Interviewer: The target is a bacterial FeoA domain protein, with this sequence: MSLTDVQGGKRVRFVAVDGGRVLQGRLAALGLVPGAEIQVVQNEGRGPVILSVGSSRMALGRGMADKILVI

The starting antibody Fv, numbered sequentially along each chain, is: VH: QVQLVQSGGEVKKPGASVKVSCKASGYTFTIDAYSWVRQAPGQGLEWMGWINPKRGTYNYEQKFQGRVTMTTDTSTGTAYMELRSLTSDDTAVYYCARAYPAEVLSGFVLIMDVWGQGTTVTVSS VL: DIQLTQSPDSLAVSLGERATINCKSSQSLYHPDLEIDLLAWYQQKPGQPPKLLIYWASTRASGVPDRFSGSGSGTDFTLTISSLQAEDVAVYYCQQSHLEPWTFGGGTKVDIK

In silico complex, binder last:
Amino acid sequence: MSLTDVQGGKRVRFVAVDGGRVLQGRLAALGLVPGAEIQVVQNEGRGPVILSVGSSRMALGRGMADKILVI
Amino acid sequence: QVQLVQSGGEVKKPGASVKVSCKASGYTFTIDAYSWVRQAPGQGLEWMGWINPKRGTYNYEQKFQGRVTMTTDTSTGTAYMELRSLTSDDTAVYYCARAYPAEVLSGFVLIMDVWGQGTTVTVSS
Amino acid sequence: DIQLTQSPDSLAVSLGERATINCKSSQSLYHPDLEIDLLAWYQQKPGQPPKLLIYWASTRASGVPDRFSGSGSGTDFTLTISSLQAEDVAVYYCQQSHLEPWTFGGGTKVDIK
Repeated sequence: MSLTDVQGGKRVRFVAVDGGRVLQGRLAALGLVPGAEIQVVQNEGRGPVILSVGSSRMALGRGMADKILVI
Repeated sequence: QVQLVQSGGEVKKPGASVKVSCKASGYTFTIDAYSWVRQAPGQGLEWMGWINPKRGTYNYEQKFQGRVTMTTDTSTGTAYMELRSLTSDDTAVYYCARAYPAEVLSGFVLIMDVWGQGTTVTVSS
Repeated sequence: DIQLTQSPDSLAVSLGERATINCKSSQSLYHPDLEIDLLAWYQQKPGQPPKLLIYWASTRASGVPDRFSGSGSGTDFTLTISSLQAEDVAVYYCQQSHLEPWTFGGGTKVDIK
């Protein structure tokens, strides 16, 4: 499913991003690697999706969040 | 629980300096930036600057350039703001705030989500 | 520098009614990565520090009641309190973090009618 489909409070795992190697590398630097556990802190259906990955807060615009596949 | 506890109020003469402390607890100090904001009696809020110990960077509002120094002590988890050459116009409550970074693809953005209780600085002859 | 203009300077609202506060920015606060605007709203009661209510124009901070909502984009922003409670009597400030120096609006005092 797309990350934008995940309700706030849910835990999911990063599968992949619909993007090139540069984008994949940038996300990996933020801790988004295949199998990484993501807690969706906030997703109100509009505005950025707020995540917790490890000890870091991360924010993704909805356009980017739509490109991220999770299970 | 994240808390910022500031040093006590101070009375200063014009021309003196003041150094306000801001002790963080309940999290790892170095992962955040720290912002300083002041409020003169009956007035609104005025941003003074921020310091980011993780990135080793800082920026001050131009009117305070040359008079303000912001530092941190990572061993005690404390942020400091020193304001020099005080005048009566510097009479205010001084707040520290955690400028918590949210990582984004192009770097990070800062959110002032936790505030200290404030430190009253009174400058009078 | 980015100037923020709040309106009104003060308002009085009956308990349970809607309060609306506006903030206008002298230039766009848009952040391209987040696809939102870097505007925050704070509540301040006498003798207390500011409390973050809303950041990124519409994202509610942790622990903030659902009656508080932020909206708007670009240069025009609104804080709405959908059903005013007695504890909501305060001064409200908007703040931008798009361009340093970070600046605040002049504040809006909200009272009970």

Designer: All structures here are computed, and every effect on binding is a prediction rather than a measurement.

Interviewer: The first round changes light L to N at position 34. What happens?

Designer: It underperforms the starting design in silico, so L stays. In CDR-L1, light L34 rests against target P48 and A59. With N, no reliable pose emerges, so I can only infer that a polar amide suits this nonpolar patch poorly.

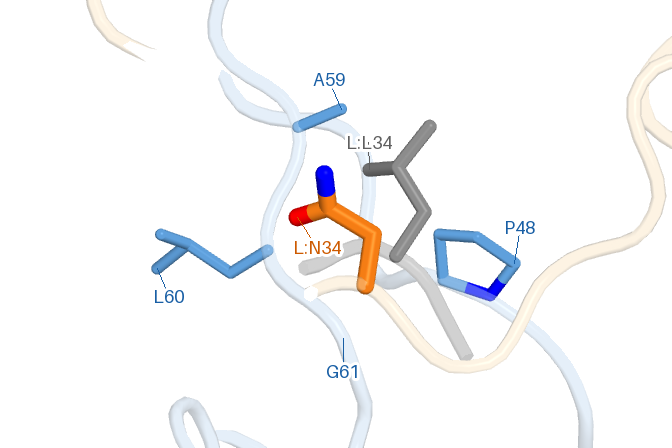
Light L to N at position 34, overlaid on the earlier pose near target P48, A59, L60 and G61, with the old side chain gray, the new one orange and target residues blue. Here and below, any dashes link polar atoms that lie close in one sampled model; the description keeps to bonds found in a majority of the models.

Interviewer: Next come heavy I to M at position 31, heavy E to K at position 103 and light I to V at position 36.

Designer: The predicted effect is positive, and this becomes the current lead. In CDR-H3, heavy K103 keeps the backbone hydrogen bonds that E made with target R57 and A59, and the packing on M58. It adds contact with target L30 and S56, including a hydrogen bond to S56. Heavy M31 grazes target S55 and R57, while light V36 still touches target P48. Elsewhere, light E35 gains contact with target G61, and heavy L105 loses a backbone hydrogen bond to target R26. No single mutation can take the credit.

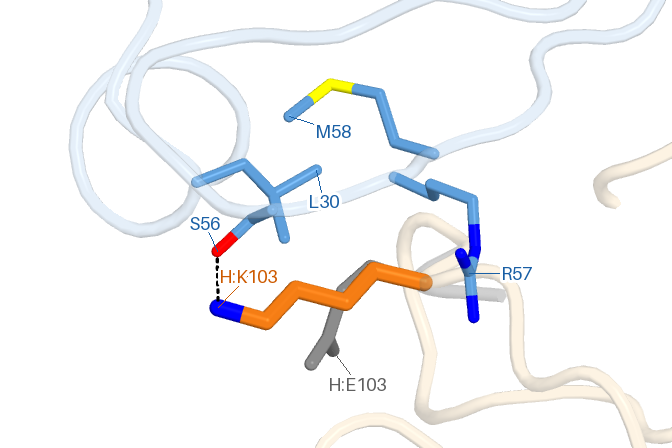
Heavy E to K at position 103, with target L30, S56, R57 and M58.

Interviewer: What about light W to Y at position 56?

Designer: It underperforms the current lead by a wide margin in silico. Light W56, in CDR-L2, covers target P48, I50 and A59. The variant has no dependable pose, but a single ring probably covers too little of that hydrophobic surface. W stays.

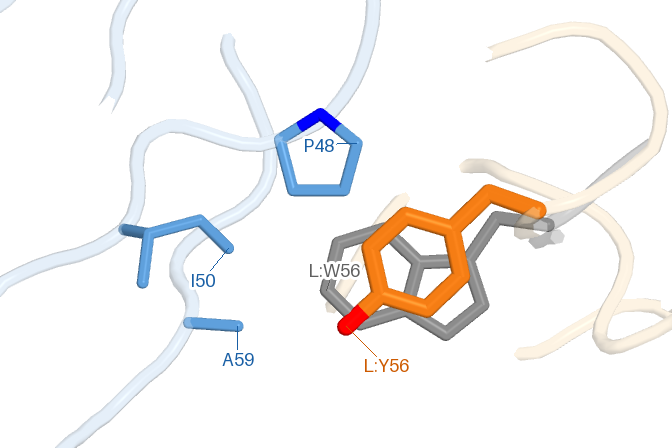
Light W to Y at position 56, with target P48, I50 and A59.

Interviewer: And heavy A to L at position 102?

Designer: The predicted effect is strongly positive, making this the current lead. Heavy A102 touched only target M58, whereas L reaches I50, R57, M58 and A59. The larger hydrophobic side chain seems to fill unused space against the target's strands, easily outweighing the loss of light E35's contact with target G61.

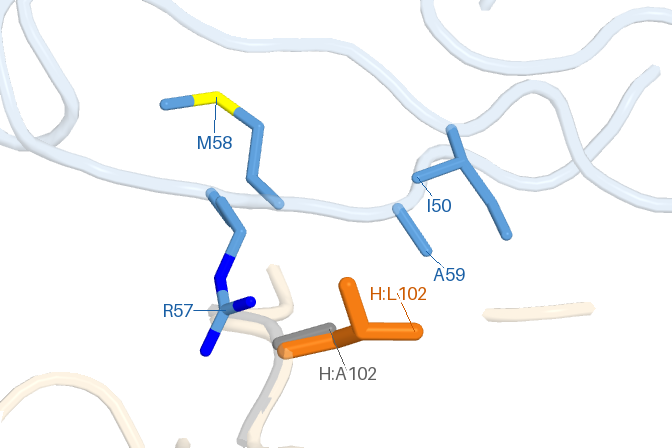
Heavy A to L at position 102, with target I50, R57, M58 and A59.

Interviewer: How does light W to E at position 56 fare?

Designer: Here the predicted effect is strongly negative, so W remains. The model cannot place this variant with confidence. Presumably E gives up the broad ring's cover of target P48, I50 and A59, and brings a charge to a surface that cannot compensate for it.

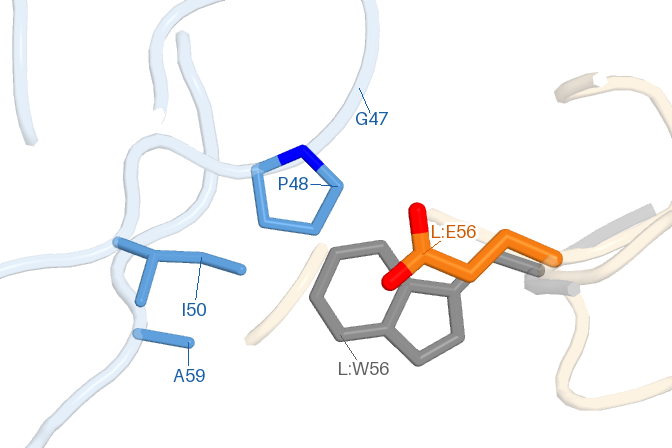
Light W to E at position 56, with target G47, P48, I50 and A59.

Interviewer: Then there is heavy L to Q at position 105.

Designer: That underperforms in silico and is dropped. Heavy L105 lies against M64 in a target helix. Q instead hydrogen-bonds to target R26, and heavy K103 loses its hold on target S56. One exposed polar bond apparently does not repay those losses.

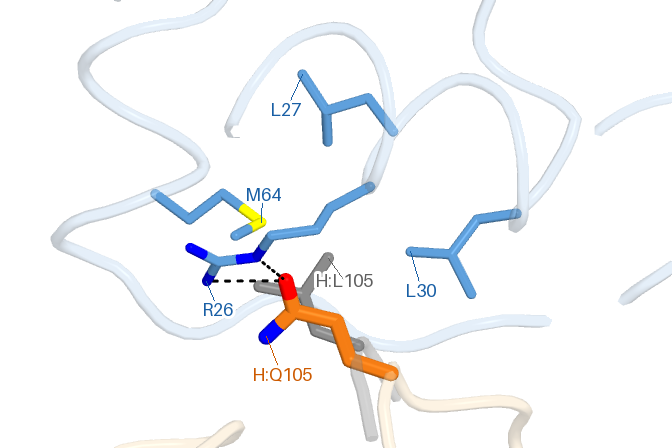
Heavy L to Q at position 105, with target R26, L27, L30 and M64.

Interviewer: What does heavy P to K at position 101 do?

Designer: It outperforms the current lead in silico and takes its place. Heavy P101 only brushed target R57, while K hydrogen-bonds to it through its own backbone. Replacing proline's ring may let the loop settle into that geometry. A direct benefit from the charge is unlikely, since R is also positive.

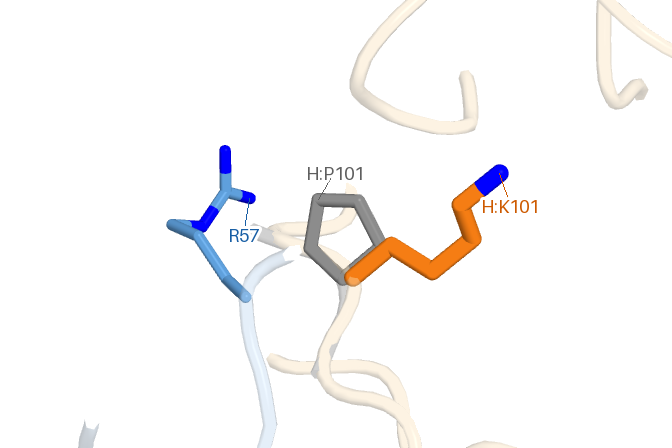
Heavy P to K at position 101, with target R57.

Interviewer: This round combines heavy S to D at position 106, light W to Y at position 56 and light S to V at position 58.

Designer: Together they have a negative predicted effect, and none is kept. Light Y56 holds target P48 but loses I50 and A59. Light V58 merely leans on target R46, where S made backbone and side-chain hydrogen bonds. Heavy D106 comes just within reach of target R26, where S had no lasting contact. Given its earlier showing alone, light Y56 is a likely contributor.

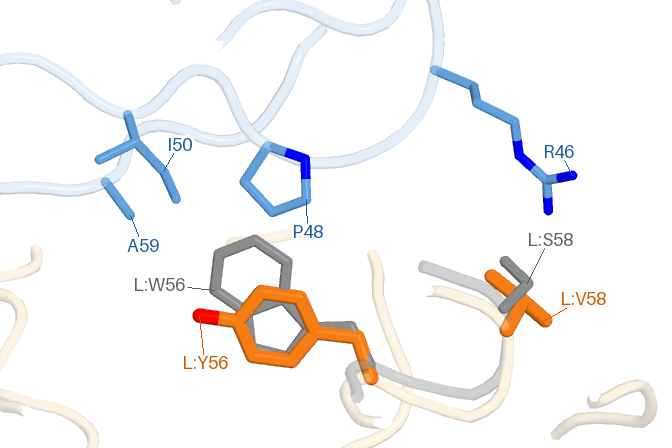
Light W to Y at position 56 and light S to V at position 58, with target R46, P48, I50 and A59.

Interviewer: What about heavy L to Y at position 105, light S to A at position 58 and light T to R at position 59?

Designer: The predicted effect is neutral, so the current lead stands. Light T59 barely reached target Q42 and E44. R lies along both and P48, hydrogen-bonding to Q42 and the backbone of R46 and P48. However, light A58 lets go of target R46, heavy Y105 trades target M64 for R26, and heavy K103 loses its bond to target S56. Gains and losses may cancel.

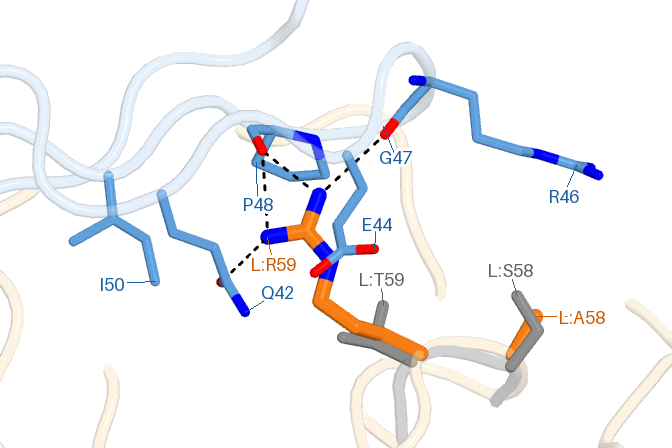
Light T to R at position 59 and light S to A at position 58, with target Q42, E44, R46, G47, P48 and I50.

Interviewer: And heavy K to L at position 103?

Designer: It performs about the same in silico, and K stays. L loses target S56 but keeps the packing on L30 and M58 and the backbone bonds with R57 and A59. That suggests backbone pairing and a nonpolar stretch of side chain matter more here than the charged tip.

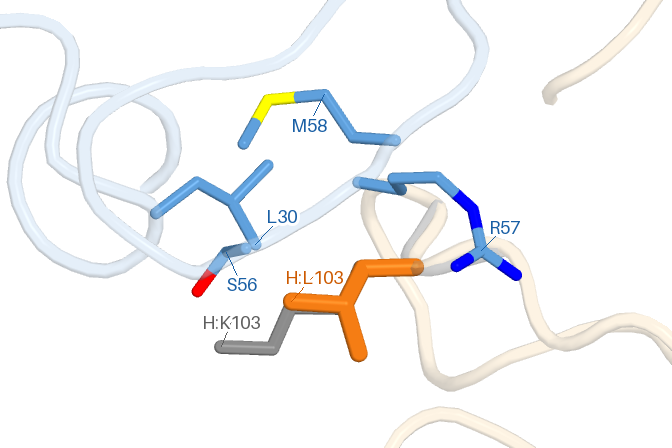
Heavy K to L at position 103, with target L30, S56, R57 and M58.

Interviewer: How about light H to L at position 98?

Designer: No real change is predicted, and it is not adopted. Neither side chain at this CDR-L3 position steadily touches the target. Light E35 regains contact with target G61, to no evident benefit.

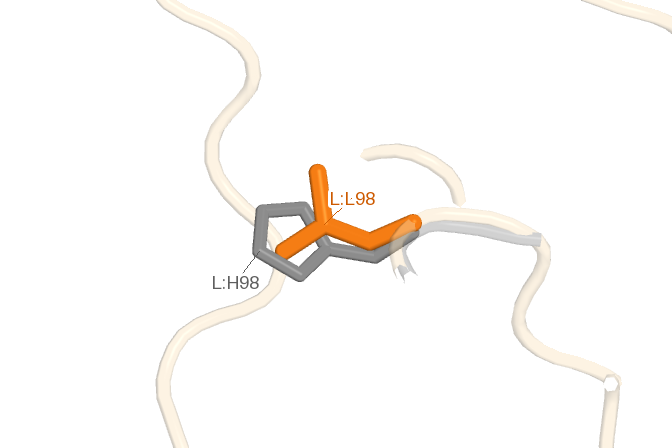
Light H to L at position 98, with no target residue close enough to draw.

Interviewer: What follows from light S to G at position 58?

Designer: It ties with the current lead in silico, so S remains. G keeps the backbone hydrogen bond to target R46 and loses only the side-chain one, which suggests the hydroxyl adds little.

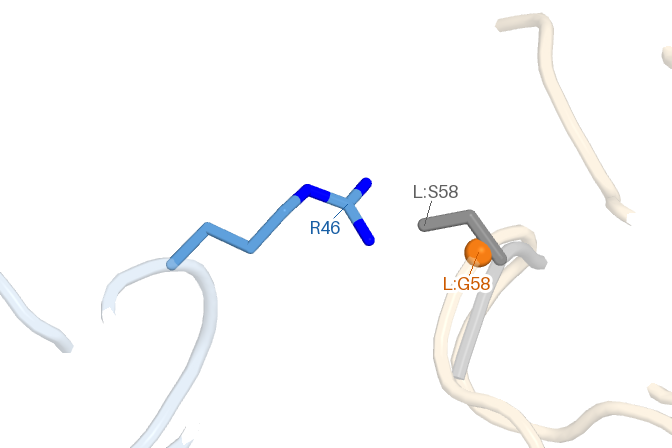
Light S to G at position 58, with target R46.

Interviewer: And heavy Y to W at position 100?

Designer: The predicted effect is negligible, and Y is retained. Heavy Y100 both packs against target R57 and hydrogen-bonds to it. W keeps the packing and swaps the bond for contact with target I50, apparently an even trade.

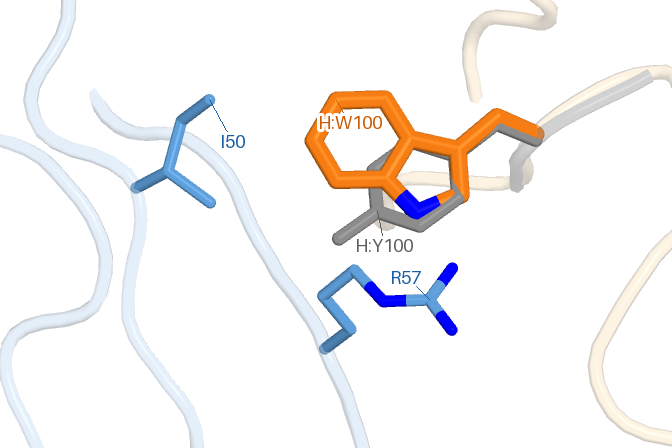
Heavy Y to W at position 100, with target I50 and R57.

Interviewer: Now take heavy D to G at position 32, light D to E at position 33 and light V to A at position 36.

Designer: The set underperforms in silico and is discarded. Heavy G32 gives up the salt bridge D made with target R57. Light E33 only skims target G61, losing their backbone pairing, while light A36 still touches target P48. Heavy M31 and K101 also lose their contacts with target R57, and heavy K103 its bond to target S56, though heavy L105 gains target L30. Loosening around target R57 is a plausible cause, but no mutation is isolated.

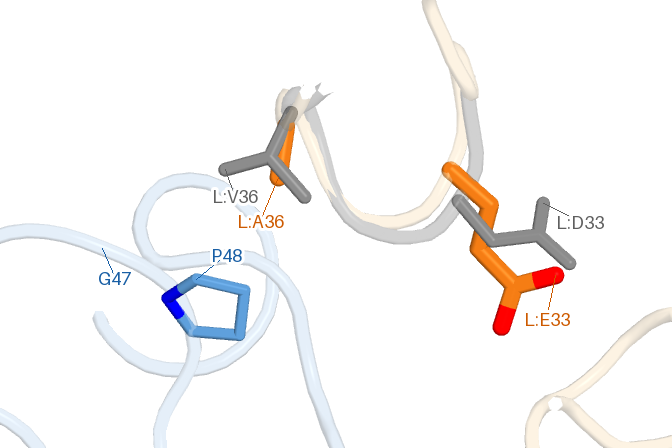
Light V to A at position 36 and light D to E at position 33, with target G47 and P48.

Interviewer: What about heavy Y to F at position 100, heavy S to P at position 106 and light S to P at position 58?

Designer: The predicted effect is negative, so the current lead holds. Heavy F100 still lies against target R57 but has no hydroxyl to bond with it. Light P58, lacking a backbone NH, loses target R46 altogether, and heavy position 106 stays clear of the target. Light D33 loses its bond with target G61, while heavy L105 picks up target L30. The lost hydrogen bonds may add up, though blame cannot be divided.

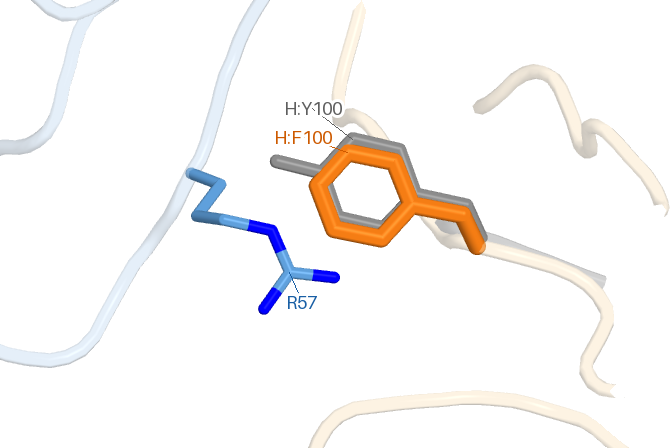
Heavy Y to F at position 100, with target R57.

Interviewer: And light T to I at position 59?

Designer: In silico it is level with the current lead, so T stays. Both side chains only graze target Q42 and E44, and I also skims R46. Extra hydrophobic bulk seems to find little use at this polar edge.

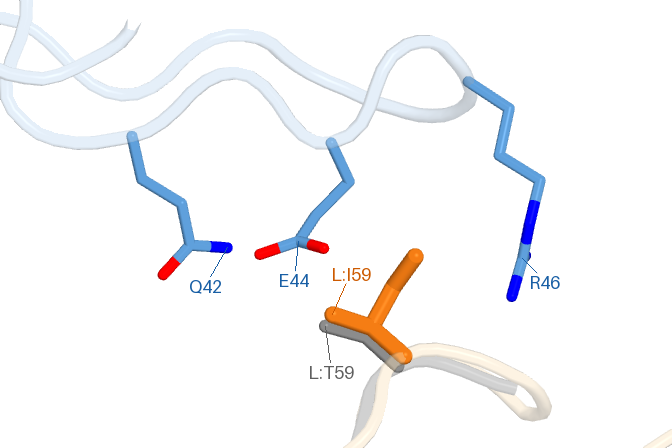
Light T to I at position 59, with target Q42, E44 and R46.

Interviewer: Which design comes out best overall?

Designer: The one from round seven, carrying heavy M31, K101, L102 and K103 and light V36. It far outperforms the start in silico, with a confidently modelled interface. Its sequence is: VH: QVQLVQSGGEVKKPGASVKVSCKASGYTFTMDAYSWVRQAPGQGLEWMGWINPKRGTYNYEQKFQGRVTMTTDTSTGTAYMELRSLTSDDTAVYYCARAYKLKVLSGFVLIMDVWGQGTTVTVSS VL: DIQLTQSPDSLAVSLGERATINCKSSQSLYHPDLEVDLLAWYQQKPGQPPKLLIYWASTRASGVPDRFSGSGSGTDFTLTISSLQAEDVAVYYCQQSHLEPWTFGGGTKVDIK

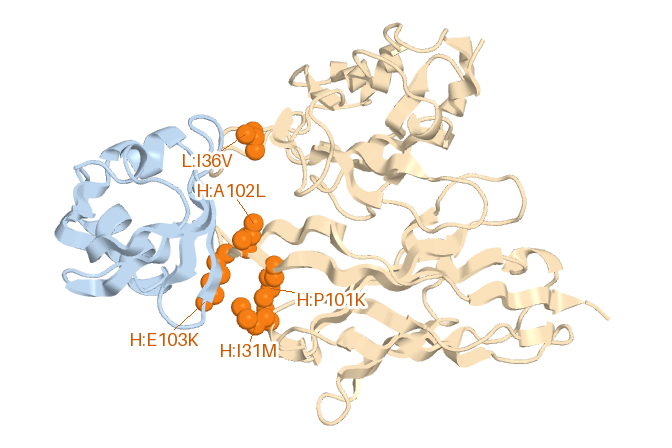
The whole final complex, with the target pale blue, the binder pale orange and side chains that differ from the start as orange spheres.

Interviewer: So what does this target want from a binder?

Designer: The predictions favor hydrophobic cover over target P48, I50, M58 and A59, supplied by the broad ring of light W56 and by L at heavy 102 and light 34. They also favor backbone pairing between heavy 103 and target R57 and A59, with either K or L there, and heavy L105 against target M64.

Target R57 is best surrounded by an acid at heavy 32, Y or W at heavy 100 and a backbone bond from heavy K101, although the acid's role is never isolated. At the rim, S or G at light 58 preserves a backbone bond to target R46, and light 59 and 98 tolerate change.

The predictions disfavor shrinking or charging light W56, putting polar amides at light 34 or heavy 105, and returning to A at heavy 102 or P at heavy 101.